# Reading a Nanobody Interface, Edit by Edit

The target is a virulence factor domain-containing protein.

Target sequence: MAEITVVYWRDIPAQVIVGKGRRGSKAVLPERFEQAIDRCAMKIGAKDSDAYLSEWRKVPSGTAEGDPDAVAKETAERLDSEHGPDVIRVLIANDGWAKSA

Starting nanobody binder, numbered sequentially rather than by an antibody scheme: DVQLVESGGGLVQAGGSLRLSCAASGFTGLLIAMYWGRQAPGKGREWVSGIRKATGATAYASSVKGRFTISRDNAKNTLYLQMNNLKPEDTALYYCARFIVDLEELTGIDYWGQGTQVTVSS

Backbone model:
Amino acid sequence: MAEITVVYWRDIPAQVIVGKGRRGSKAVLPERFEQAIDRCAMKIGAKDSDAYLSEWRKVPSGTAEGDPDAVAKETAERLDSEHGPDVIRVLIANDGWAKSA
Amino acid sequence: DVQLVESGGGLVQAGGSLRLSCAASGFTGLLIAMYWGRQAPGKGREWVSGIRKATGATAYASSVKGRFTISRDNAKNTLYLQMNNLKPEDTALYYCARFIVDLEELTGIDYWGQGTQVTVSS
Repeated sequence: MAEITVVYWRDIPAQVIVGKGRRGSKAVLPERFEQAIDRCAMKIGAKDSDAYLSEWRKVPSGTAEGDPDAVAKETAERLDSEHGPDVIRVLIANDGWAKSA
Repeated sequence: DVQLVESGGGLVQAGGSLRLSCAASGFTGLLIAMYWGRQAPGKGREWVSGIRKATGATAYASSVKGRFTISRDNAKNTLYLQMNNLKPEDTALYYCARFIVDLEELTGIDYWGQGTQVTVSS
């Protein structure tokens, strides 16, 4: 049984980690997520190391059984499918924050 | 082990050109930006140029704008600085650097190479 963690900058996902520490299984989301984060950081002037770094957060996202590498990949694929181009565009327009749903 | 290894420095006459390279290896974490700095004898480090990894946005110190061009080769994991129209005041030890976010610890780290010497004679 291993923990699933999703790493976000504001509300934009960047990486999935399954397990603990540096030895956990990881899956990185497609490059467009990283690009969206960078655009938001540049757009709002969050260039200072402290201001930029304070927006990163780890979100516990449940636990899983099975192959940790497969779980990480599957979780990243789900997040990718939930964040199509239109969703990413809205996040960028809202400075990296999800709208009030 | 993380490594940044600069090369391409040397002695050149004023008006000349050099191309610096910085080979990177062993890095983990999220690469945010790469940059060049320099340190002349008896002076502090000066930021020279940077490139943001994800957007590709570049910036230059005013003293080098129009003469220096930063670029990168993703396949070779190598950062470059093309230096044209070199002046004696460009003489310095040139360092490459990376700003990395460790997504496990959520910390930012600047890594620096050991530098390559550029000497511009009159």

The structures and binding effects described here, however plausible, are computed rather than measured.

## Trial 1: T55Y

Binder Thr55, in CDR2, hydrogen-bonds to target Asp38 and rests against Arg39 and Met42 on the same helix. What happens with tyrosine here?

Result: T55Y is predicted to be severely damaging, and the starting design remains the incumbent. No reliable bound arrangement emerges. Tyrosine keeps a hydroxyl, but its ring probably holds that group too far out and crowds the helix.

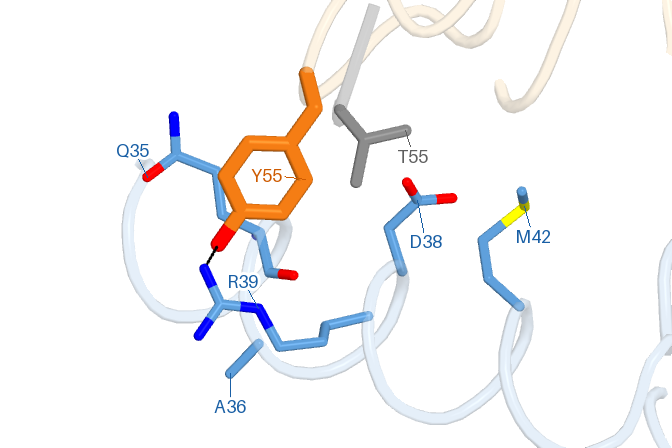
T55Y beside target Asp38, Arg39 and Met42, with the old side chain gray, the new one orange and target residues blue. Throughout, dashed lines are the polar contacts of just the one model drawn; the description keeps to bonds found in a majority of the models.

## Trial 2: G108A

Binder Gly108, in CDR3, only grazes target Leu53. Does adding a methyl group matter?

Result: The edit is computed to be unfavorable and is dropped. Alanine makes the same marginal contact, so the interface offers no explanation. The loop may need glycine's backbone freedom.

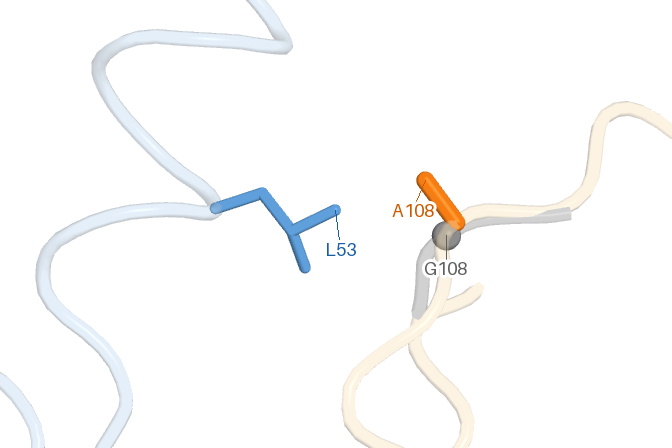
G108A beside target Leu53.

## Trial 3: K53R and L106V

Binder Lys53 forms a salt bridge with target Glu34, while binder Leu106 lies along target strand residues Trp56, Arg57 and Lys58. How do arginine and valine compare?

Result: The pair is predicted to be damaging, so the incumbent stays. Arg53 pairs with both target Glu31 and Glu34, but Val106 no longer reaches target Arg57, and binder Thr55 loses target Met42. The lost packing may outweigh the added salt bridge, though neither edit is tested alone.

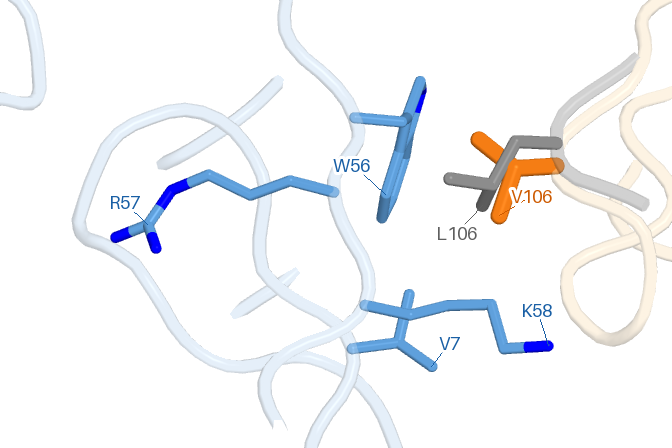
L106V with target Trp56, Arg57 and Lys58.

## Trial 4: R52N

Binder Arg52, in CDR2, makes a salt bridge with target Asp38 and leans on Met42. What does a short, neutral asparagine do here?

Result: R52N is computed to be highly unfavorable and is discarded. The binder cannot be placed with confidence. Asparagine presumably lacks both the charge for Asp38 and the reach for Met42.

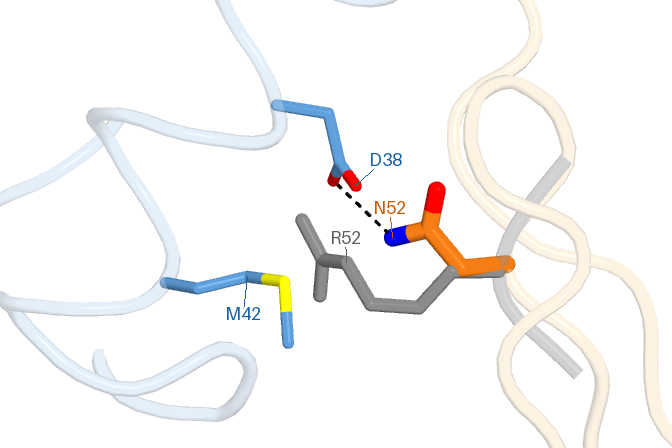
R52N with target Asp38 and Met42.

## Trial 5: F99N and E104W

In the binder's CDR3, Phe99 sits against target Tyr52 and Leu53. Binder Glu104 touches target Gly21 and holds Lys58 through a salt bridge and a backbone hydrogen bond. What follows from removing one aromatic side chain and adding another?

Result: The combination is predicted to be tolerated, about level with the incumbent, which stays. Asn99 has no stable target contact. Trp104 gives up the salt bridge, keeps the backbone bond and spreads over target Ile17, Lys20, Gly21 and Lys58. A gain at one site may offset a loss at the other.

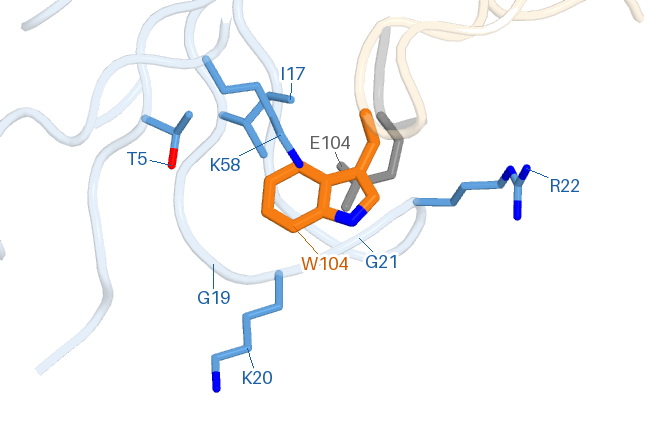
E104W with target Ile17, Lys20, Gly21 and Lys58.

## Trial 6: L103Y and L106M

Binder Leu103 nestles against target Val7, Gln15 and Trp56, and binder Leu106 covers target Trp56 through Lys58. How does this strand surface respond to tyrosine and methionine?

Result: Together they are predicted to be very damaging, and neither is kept. The modelled complex is too uncertain to read. Tyrosine may be too bulky, or methionine too flexible, but their effects cannot be separated.

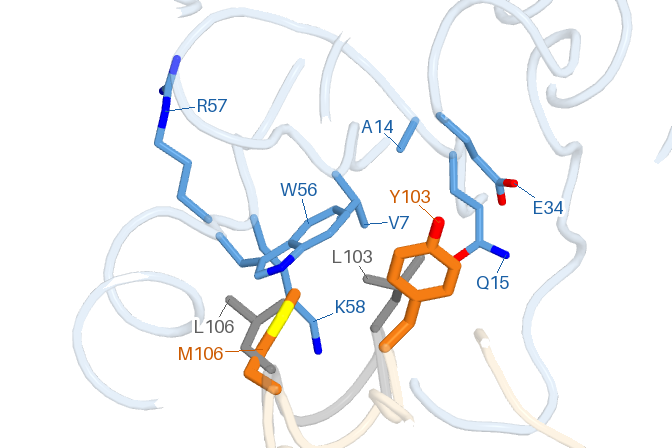
L103Y and L106M with target Val7, Gln15, Trp56, Arg57 and Lys58.

## Trial 7: T55L and L106P

Binder Thr55 hydrogen-bonds to target Asp38, and binder Leu106 lies on the target strand carrying Trp56. What if they become leucine and proline?

Result: This variant is computed to be strongly unfavorable and is set aside. It has no dependable binding position. Leucine lacks threonine's hydroxyl, and proline constrains the backbone, so either or both could be responsible.

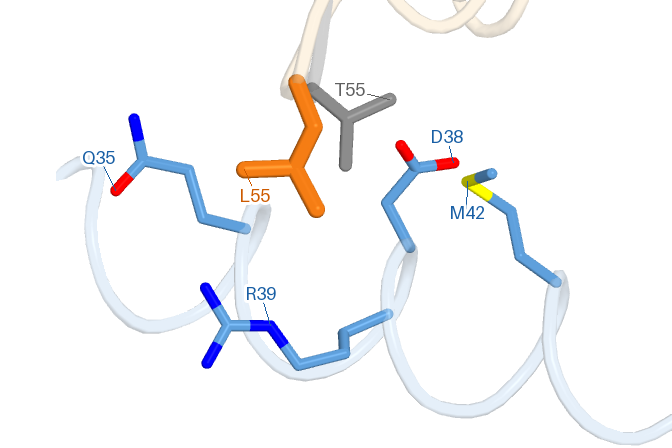
T55L with target Gln35, Asp38, Arg39 and Met42.

## Trial 8: T55H

Binder Thr55 fits against target Asp38, Arg39 and Met42. How does histidine, which can also form hydrogen bonds, fare in its place?

Result: T55H is predicted to be severely damaging, so threonine stays. Again, no trustworthy complex emerges. Tyrosine, leucine and histidine are all larger than threonine, which suggests that space here is limited.

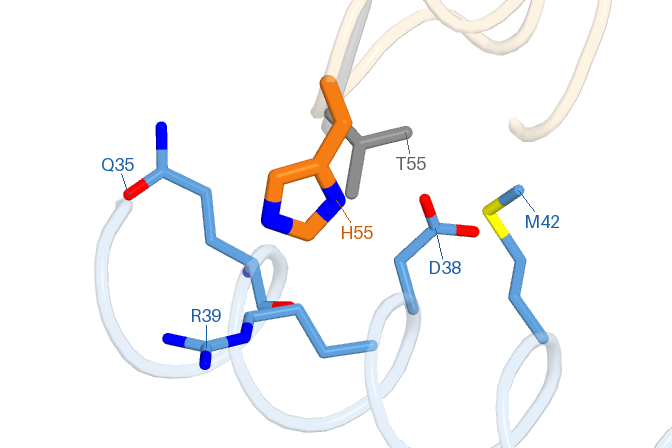
T55H with target Gln35, Asp38, Arg39 and Met42.

## Trial 9: L30I and F99W

Binder Leu30, in CDR1, contacts target Glu34 and Trp56, while binder Phe99 meets target Tyr52 and Leu53. What comes of a shifted branch and a larger ring?

Result: The pair is computed to be unfavorable and is not carried forward. Trp99 adds target Asp48, but Ile30 loses Glu34. Binder Leu103 leaves target Gln15 and Trp56, and takes over from binder Glu104 in making a backbone hydrogen bond to target Lys58. CDR3 seems to settle less well, though either edit could cause that.

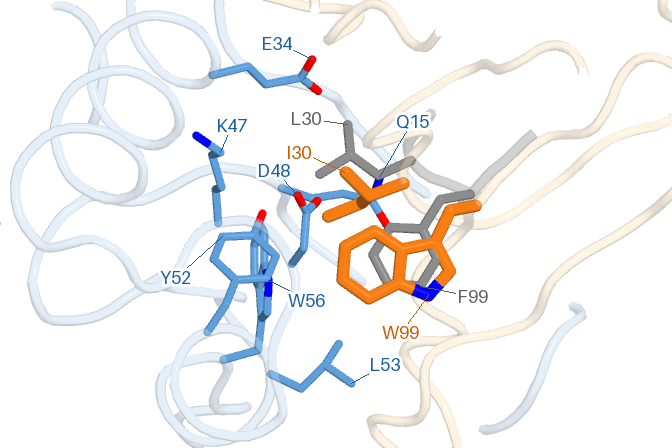
F99W and L30I with target Glu34, Asp48, Tyr52, Leu53 and Trp56.

## Trial 10: E104D

Binder Glu104 touches target Gly21 and pairs with Lys58. What happens when the same charge sits on a shorter side chain?

Result: E104D is predicted to be advantageous and joins the incumbent. Asp104 keeps the backbone hydrogen bond to Lys58, but now lies against target Arg22 and forms its salt bridges with Arg22 and Lys26. The shorter reach probably positions the carboxylate better among these basic residues.

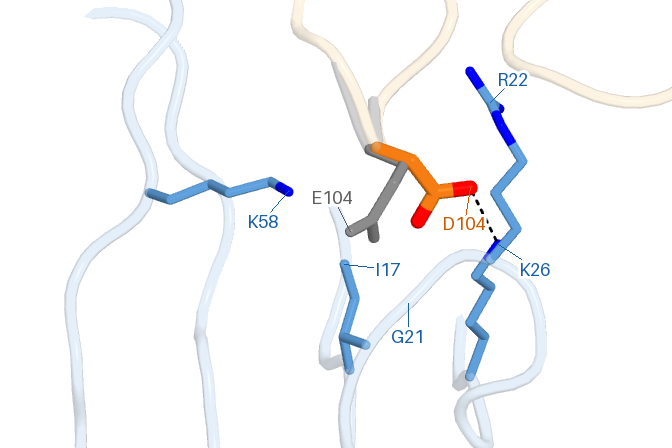
E104D with target Gly21, Arg22, Lys26 and Lys58.

## Trial 11: F99L and G108A

Binder Phe99 contacts target Tyr52 and Leu53, and binder Gly108 just brushes the latter. How do leucine and alanine suit this patch?

Result: The edits are computed to be highly unfavorable, and both are dropped. Ala108 now rests on Leu53, but Leu99 makes no lasting contact. Losing the ring with little in return may compound the cost that G108A shows alone.

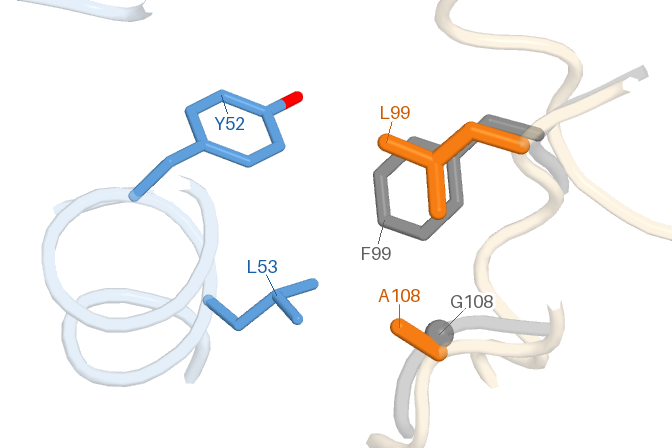
F99L and G108A with target Tyr52 and Leu53.

## Trial 12: R52N

Binder Arg52 still engages target Asp38 and Met42. With Asp104 now in the binder, how does asparagine fare?

Result: Once more, R52N is predicted to be very damaging, and arginine stays. No convincing bound structure appears, suggesting that the CDR3 salt bridges cannot replace this anchor on the helix.

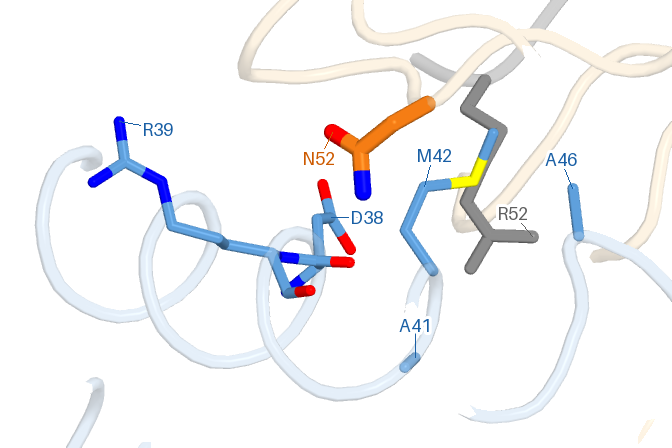
R52N with target Asp38, Arg39, Ala41 and Met42.

## Trial 13: I32V and T107V

Binder Ile32 sits against target Tyr52, and binder Thr107 skims target Leu53. What does valine do at both positions?

Result: Computed to be favorable, the pair enters the incumbent. Both valines keep their predecessors' contacts, which therefore do not explain the gain. A better fit at position 32 or a less polar residue at 107 might help, but neither edit is isolated.

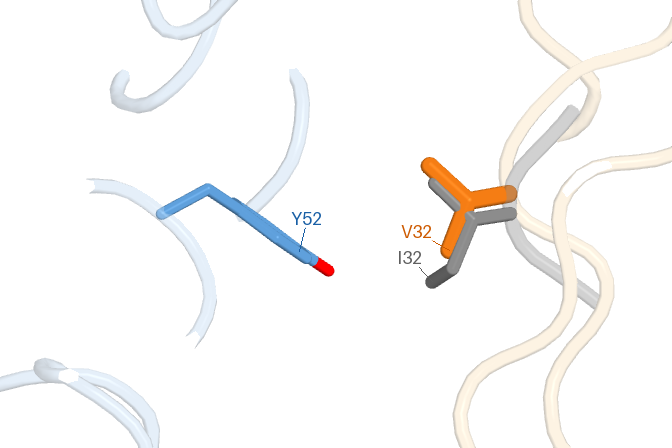
I32V beside target Tyr52.

## Trial 14: R52K and F99M

Binder Arg52 meets target Asp38 and Met42, and binder Phe99 meets target Tyr52 and Leu53. What happens when lysine supplies the charge and methionine the nonpolar surface?

Result: The combination is predicted to be severely damaging, leaving the incumbent unchanged. The binder's placement becomes uncertain. Arginine's flat guanidinium group or phenylalanine's rigid ring may provide a geometry that its replacement cannot.

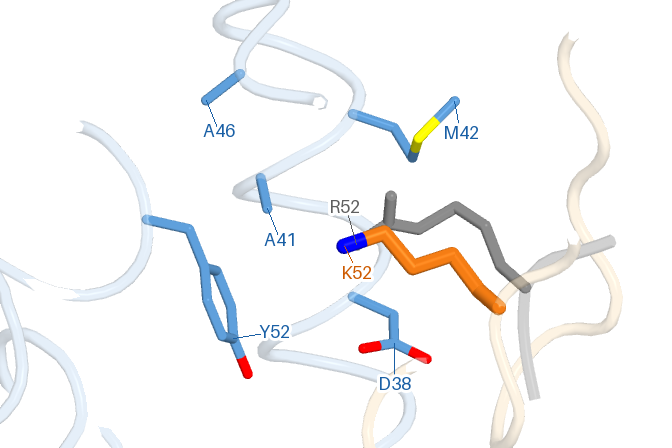
R52K with target Asp38, Met42 and Tyr52.

## Trial 15: L30Y

Binder Leu30 lies against target Glu34 and Trp56. How does tyrosine compare?

Result: L30Y is predicted to be advantageous and is carried forward. Tyr30 has the same partners, so the reason is uncertain. Its broad ring may cover Trp56 and the nonpolar stem of Glu34 more fully than leucine or isoleucine can.

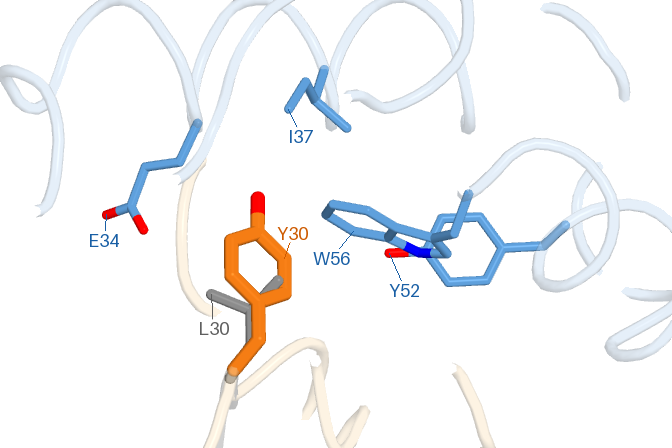
L30Y with target Glu34, Ile37, Tyr52 and Trp56.

## Trial 16: Y30K

Binder Tyr30 touches the target's acidic Glu34 and aromatic Trp56. What does a positive charge do here?

Result: Y30K is computed to be strongly unfavorable, so tyrosine stays. Lys30 keeps both contacts and forms a salt bridge with Glu34, while binder Phe99 gains target Ser49. However, binder Lys53 loses its own bridge to Glu34. The edit apparently trades one salt bridge for another and gives up the ring.

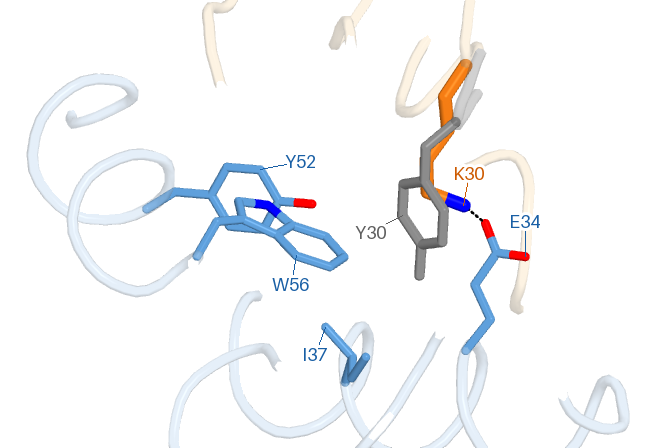
Y30K with target Glu34, Ile37, Tyr52 and Trp56.

## The resulting design

The best design carries L30Y, I32V, E104D and T107V, and is computed to be far more favorable than the start, with a confidently predicted interface.

Final sequence: DVQLVESGGGLVQAGGSLRLSCAASGFTGYLVAMYWGRQAPGKGREWVSGIRKATGATAYASSVKGRFTISRDNAKNTLYLQMNNLKPEDTALYYCARFIVDLDELVGIDYWGQGTQVTVSS

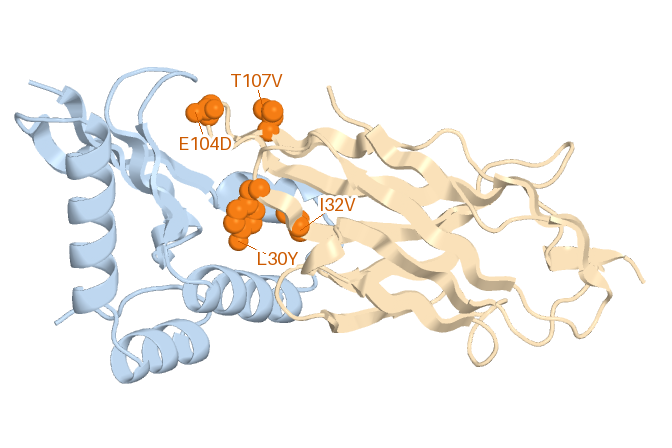
The final complex, with the target pale blue, the binder pale orange and the side chains that differ from the start as orange spheres.

## What this target wants

Along the target helix bearing Glu34, Asp38 and Met42, the predictions favor a CDR2 with arginine at 52, a positive charge at 53 and a small, hydrogen-bonding threonine at 55. Every variant that replaces Arg52 or enlarges Thr55 is predicted to be far worse.

Around target Tyr52, Leu53 and Trp56, they favor well-fitted aromatic and aliphatic side chains: binder Tyr30, Val32, Phe99, Val101, Leu103 and Leu106. Val32 is supported only alongside Val107, and replacing Phe99 is tolerated only in the variant pairing F99N with E104W. Lysine at 30 and alanine in place of Gly108 are best avoided.

Near target Arg22 and Lys26, they favor an acidic CDR3, with binder Asp104 reaching both and binder Asp102 and Glu105 also pairing with Arg22. Across the interface, the predictions favor charges that reach their partners without costing nearby packing or displacing another binder residue's salt bridge.